Changes to a minibinder against a mitochondrially encoded protein

The target was a protein, or possibly one domain of a protein, listed under "Mitochondrion, complete genome".

Target sequence: MHITLVLRSYDRSSLTKAVKLLCFLGHSLQTKTCQTWALSLHPLPTKVKKYTLLRSPHIDKKSREQIELKTYQKAIHIKNIQDKKTFLGFLHLVKLVHLDGVQCKCTFEAHTSL

Starting binder sequence: GDKVLRFTIWMAENEDGQVIIKLTIVLRVRDDDDGDDEVEVYLQITLVFNDPKGSRESREEIKKLRDAAFDFAIRVVEAFLN

Computed backbone of the complex, before any changes:
Amino acid sequence: MHITLVLRSYDRSSLTKAVKLLCFLGHSLQTKTCQTWALSLHPLPTKVKKYTLLRSPHIDKKSREQIELKTYQKAIHIKNIQDKKTFLGFLHLVKLVHLDGVQCKCTFEAHTSL
Amino acid sequence: GDKVLRFTIWMAENEDGQVIIKLTIVLRVRDDDDGDDEVEVYLQITLVFNDPKGSRESREEIKKLRDAAFDFAIRVVEAFLN
């Protein structure tokens, strides 16, 4: 079983706080459960979107400004979760963390054998 | 036959200022005996909120729906792991 968290924000400080909080809580859960699972932090490419602004309504080429919209992102992988209780514990933990100014994509993968 | 469940919860604001909550459930069942058969069940629920002002009341409703999405995911995972 594994969990992937993709965190995105326009504000690098908010992203860093969110990543630190999730890593801290994940490691705190690990020390309580004596688990063999691994938590890893992965950098992801910064997304950049550029917009051209025209300053003169009748002269569009000479008075240009460009604004960049940067989206910072990181991934947290939690792998080798073997215990159902621990896996559900992480789902509850991610639910409780309120991340202002940070978009979170949570992917949970589980498998069973017949 | 192995069964794989993937559950994705995504919350984002799009370029139009809408808040989107997306739930995606993928159940894959692989038949080990013949090796070629894979059944995929795909369900996607998308909720779109048009609140560009970001009022306190709207933020509380969005938070409640996010929490409901996680509660649903937990129940689906519990059922799958049983």

All structures and outcomes described here were computed predictions of the binding interface, not measurements.

The first variant changed binder N82 to valine (N82V), and in predicted binding it tied with its parent, the starting design. Both side chains only grazed target K84 from the binder's terminal loop, so there was little to gain or lose. The parent was kept.

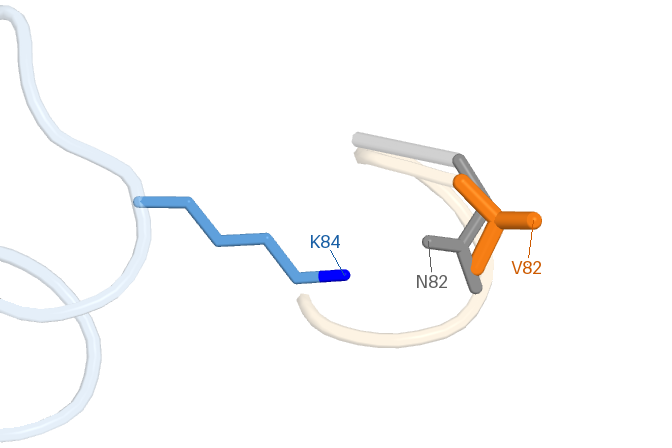
N82V beside target K84, with the old side chain in gray, the new one in orange and the target in blue. Dashes in these pictures mark polar contacts in a single prediction; only those that persist from model to model count as bonds in the text.

V77M, in the binder's first helix, made the binder stick more tightly in the model. Valine had rested against target F87, L88 and L91, whereas methionine kept F87 and L91 and traded L88 for F108. The longer, flexible side chain probably bridged the hydrophobic surfaces of the target's helix and strand better. This variant became the parent.

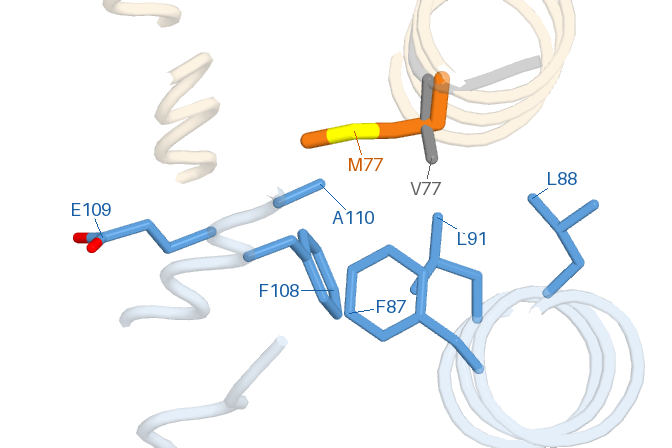
V77M among target F87, L88, L91, F108 and A110.

Predicted affinity for the D2E variant stayed about the same. In the binder's first strand, aspartate had lain against target S113, while the longer glutamate hydrogen-bonded to target H111. Binder G1 gained a backbone hydrogen bond with target L114 and binder M11 lost one with target C104, so gains and losses may have cancelled. The change was dropped.

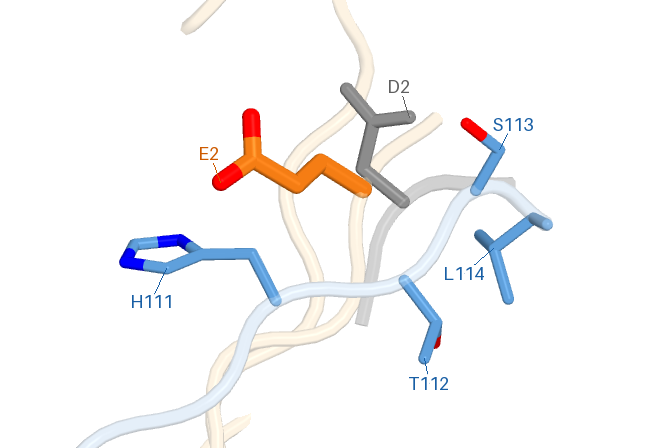
D2E near target H111, T112, S113 and L114.

The consequence of A12S, I74L and F80W together was greatly weakened predicted binding. In the binder's strand, S12 loosened alanine's contact with target Q103. In its helix, L74 kept target L91 but exchanged H92 for L88, and W80 hydrogen-bonded to the target's A110 backbone but left H111. Binder M11 and M77 also lost their links to target C104 and L91, respectively. The reshaped side chains may have fitted less well, though no single change could be blamed. None was kept.

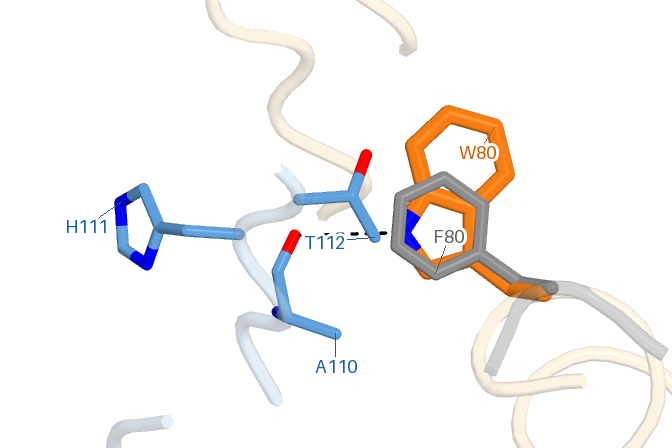
F80W against target A110, H111 and T112.

When L5V, R6Y and L81F were set against the parent, predicted binding favored the parent by a wide margin. Binder V5 preserved the backbone pairing with target A110, but the uncharged Y6 could not reproduce arginine's salt bridge to target E109. Binder F81 added contacts with target L88 and A110, while binder M77 lost target L91 and F108. The missing charge pair and crowding by the new ring were both plausible causes. The variant was discarded.

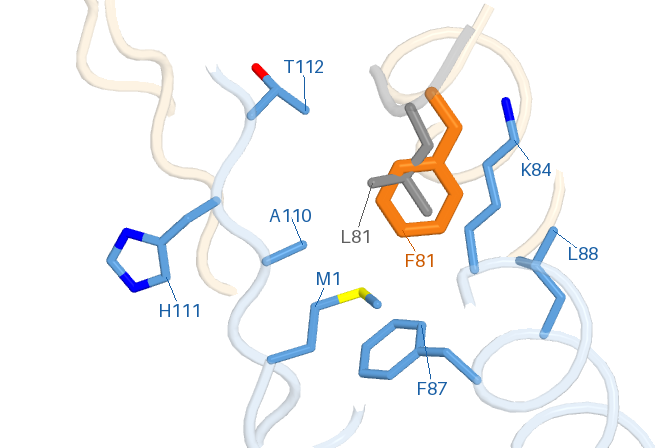
L81F with target M1, K84, F87, L88 and A110.

With K3L, E13P and A73S, the binder was expected to stick less tightly. Binder L3 retained its backbone bond with target T112 and leaned on T112 and L114. Binder P13, which lacks an amide hydrogen, rested on target Q103 without glutamate's backbone bond, and the nearby pairing of binder M11 with target C104 disappeared. In the helix, binder S73 brought a polar group against target F108. A frayed strand or a poorly placed hydroxyl might have explained the loss. The parent remained.

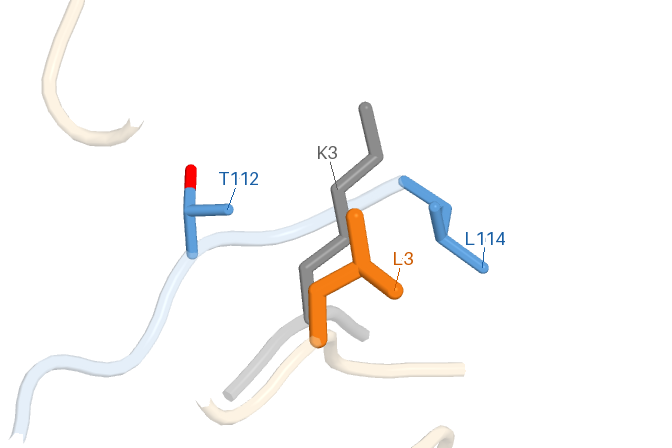
K3L beside target T112 and L114.

Predicted affinity for the R66W variant went down. From the binder's helix, arginine had hydrogen-bonded to the backbone of target V94, K95 and V97, at the end of a target helix, where exposed carbonyls suit a positive donor. Tryptophan only brushed target K95, C104 and C106, which apparently did not compensate in this parent. R66 was retained.

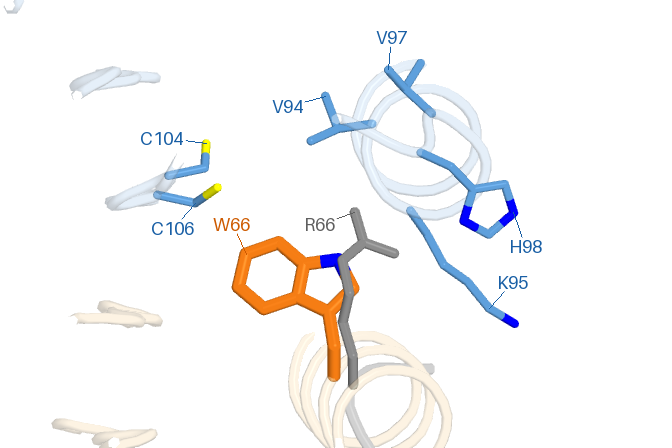
R66W near target V94, K95, V97, C104 and C106.

K3R, V4S and F7I, all in the binder's first strand, resulted in strengthened predicted binding. R3 kept the backbone pairing with target T112, added another hydrogen bond to it and lay against target L114. S4 gave up most of valine's contact with target E109 and H111, while I7, a branched residue well suited to strands, remained paired with target F108. Binder G1 and D2 gained hydrogen bonds to target L114 and S113, respectively. A better-secured strand end was a plausible explanation, but the changes were not tested separately. All were carried into the new parent.

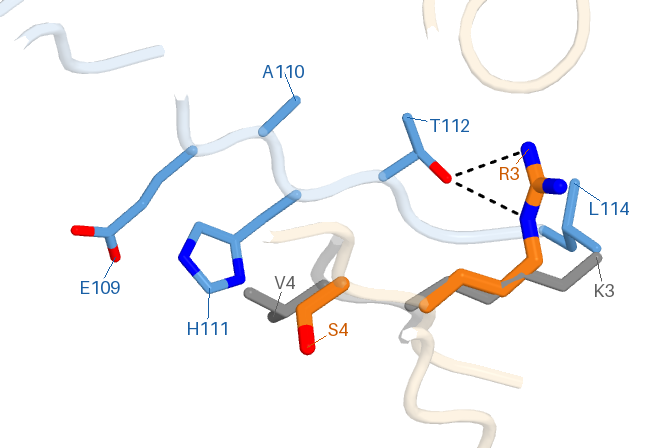
K3R and V4S along target E109, A110, H111, T112 and L114.

A comparison of M11R, R66W and D67Q with the parent ended roughly level in predicted binding. Binder R11 formed a backbone bond with target C104, which methionine had only skimmed. Binder W66 exchanged arginine's hydrogen bonds for contact with target C106, and binder Q67 sat against target K95 as aspartate had. The added strand pairing may have offset the lost bonds. The parent was kept.

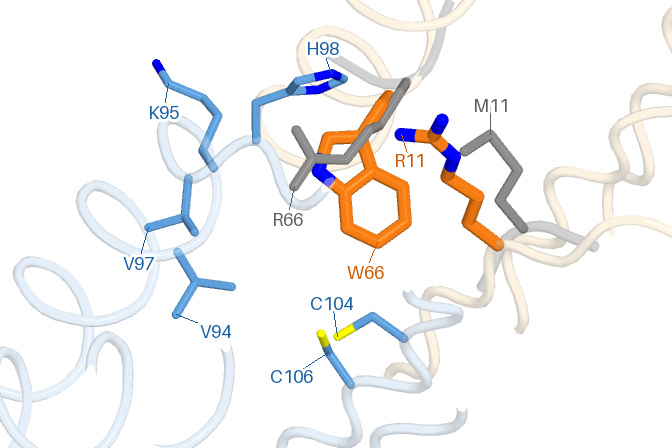
R66W and M11R near target V94, K95, V97, C104 and C106.

G1D, R66W and F70M left a binder predicted to hold the target less tightly. Binder D1 kept the backbone bond with target L114, but binder W66 lacked arginine's hydrogen bonds and scarcely reached target C104. Binder M70 retained target K95 and F108 while losing phenylalanine's contact with V94. Both helix changes thus withdrew from target V94, a possible source of the loss. The variant was not adopted.

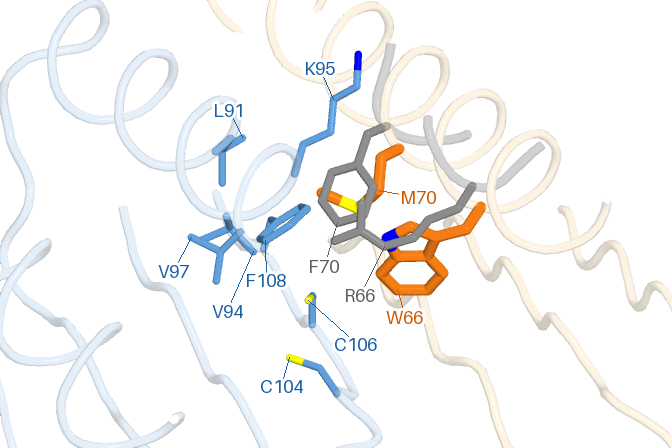
F70M and R66W with target V94, K95, C104 and F108.

For the variant with G1Y, R3Q and T8I, predicted affinity fell. Binder Y1 and Q3 preserved their backbone pairing, but glutamine lacked arginine's extra hydrogen bond to target T112 and its contact with L114. Binder I8 still touched target K105 but had no hydroxyl to bond with T107. The loss of these polar contacts may have contributed, although their separate effects were unknown. The parent stood.

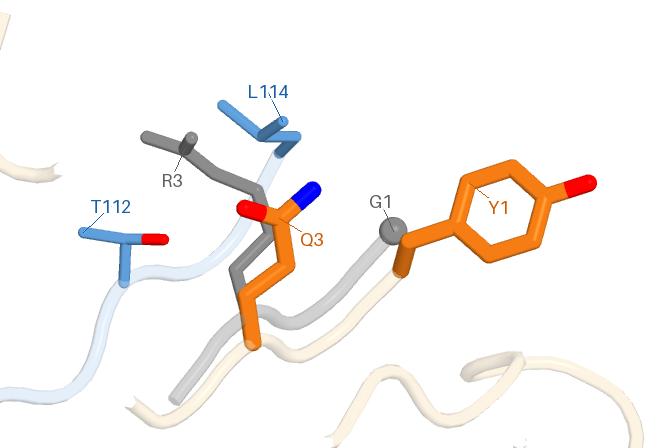
R3Q and G1Y beside target T112 and L114.

The outcome of R3Y, F70D and N82W was much weaker predicted binding. Binder Y3 lay on target T112 and L114 without the extra hydrogen bond, and binder W82 replaced a hydrogen bond to target K84 with packing against D83 and K84. Binder D70 touched only target K95, leaving V94 and F108, and binder R66 lost its bonds to the target's V94 and K95 backbone. Placing a charge in a hydrophobic patch was a likely, though unproven, cause. The changes were discarded.

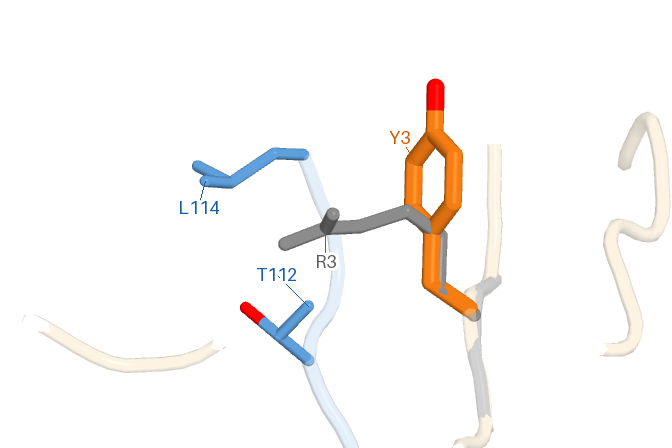
R3Y beside target T112 and L114, with the old binder laid onto the new pose.

Between A12G and the parent, predicted binding was about even. Removing the methyl group from the binder's strand loosened its contact with target Q103, and binder K63 left target H98. These peripheral contacts appeared to contribute little. A12 was retained.

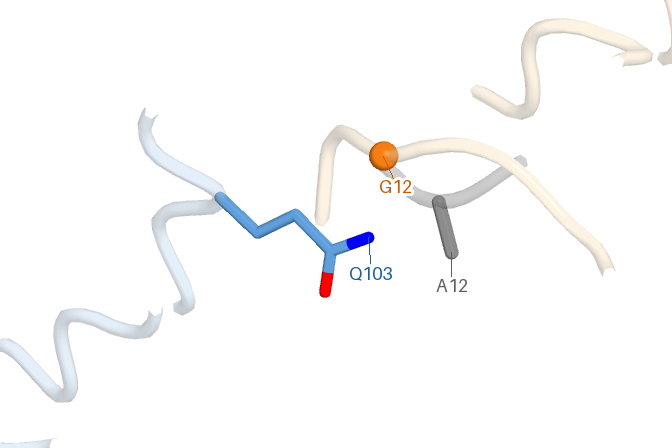
A12G next to target Q103.

M11R, F49P and D67Q made the modelled binder stick more tightly. Binder R11 made no lasting target contact, nor did loop position 49 before or after the change, and binder Q67 stayed against target K95. Binder F70 gained target C106, while binder D2 and M77 lost target S113 and L91, respectively. The contacts did not explain the improvement, though proline may have influenced the binder's own conformation. This variant became the parent.

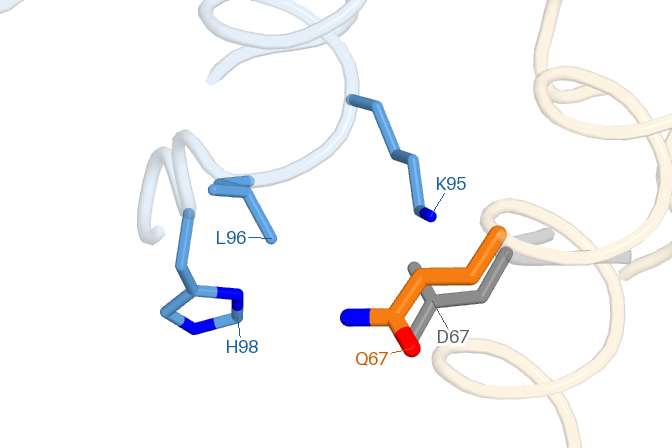
D67Q near target K95, L96 and H98.

Predicted affinity for R66W, now made alone in this parent, was essentially unchanged. Arginine had bonded to the backbone of target V94 and K95, though no longer V97, and tryptophan settled against target C106. Binder D2 and R3 regained target S113 and L114, respectively. Tryptophan had reached C106 in both of its ties and made only glancing contacts in both losses, suggesting that firm packing could replace the hydrogen bonds. R66 was kept.

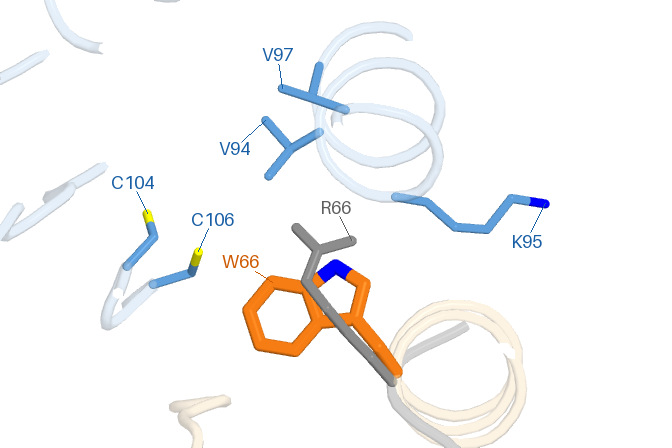
R66W with target V94, K95, V97, C104 and C106.

The effect of S4W, T8I and N82Y was largely preserved predicted binding. Binder W4 lay on target H111 as serine had. Binder I8 and Y82 replaced hydrogen bonds to target T107 and K84, respectively, with packing on the same residues. Neither bond therefore seemed essential, although added contacts elsewhere, including binder D2 with target S113, could have masked a cost. The parent was retained.

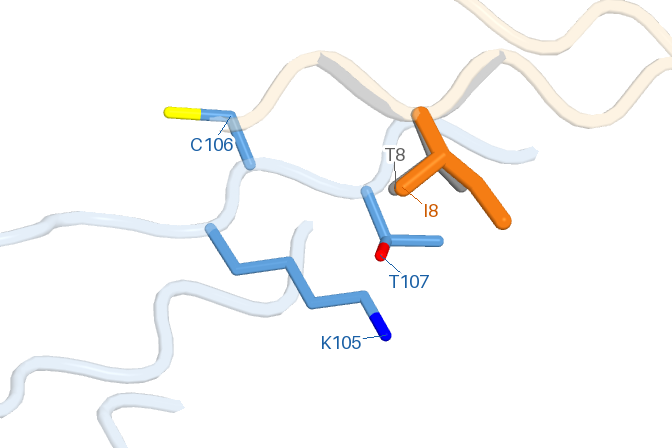
T8I beside target K105, C106 and T107.

The best design carried K3R, V4S, F7I, M11R, F49P, D67Q and V77M, and was predicted to bind far better than the starting design, with a confidently modelled interface.

Final binder sequence: GDRSLRITIWRAENEDGQVIIKLTIVLRVRDDDDGDDEVEVYLQITLVPNDPKGSRESREEIKKLRQAAFDFAIRVMEAFLN

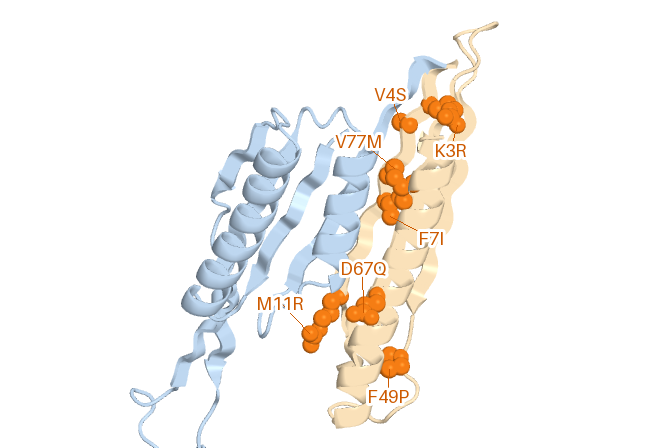
The final complex, with the target in pale blue, the binder in pale orange and side chains that differ from the start as orange spheres.

Overall, the predictions favored a binder that paired a strand with the target's C-terminal strand and covered the adjoining hydrophobic surface with a helix. Binder positions 1, 3, 5, 7 and 9 supplied backbone bonds to target L114, T112, A110, F108 and C106. Arginine was preferred at binder position 3, beside target T112, and at position 6, opposite target E109, although both were changed only in combination. The helix relied on hydrophobic side chains at 70, 74, 77, 80 and 81, with a long, flexible methionine at 77 the only improvement traced to a single change. Around target K95, binder D71 provided a salt bridge and R66 bonded to the backbone, where tryptophan at best broke even. Binder positions 2, 12 and 82 tolerated some substitution. Combinations that placed a charge at 70, enlarged 80 or 81, removed the charge at 6 or put proline into the strand at 13 were disfavored.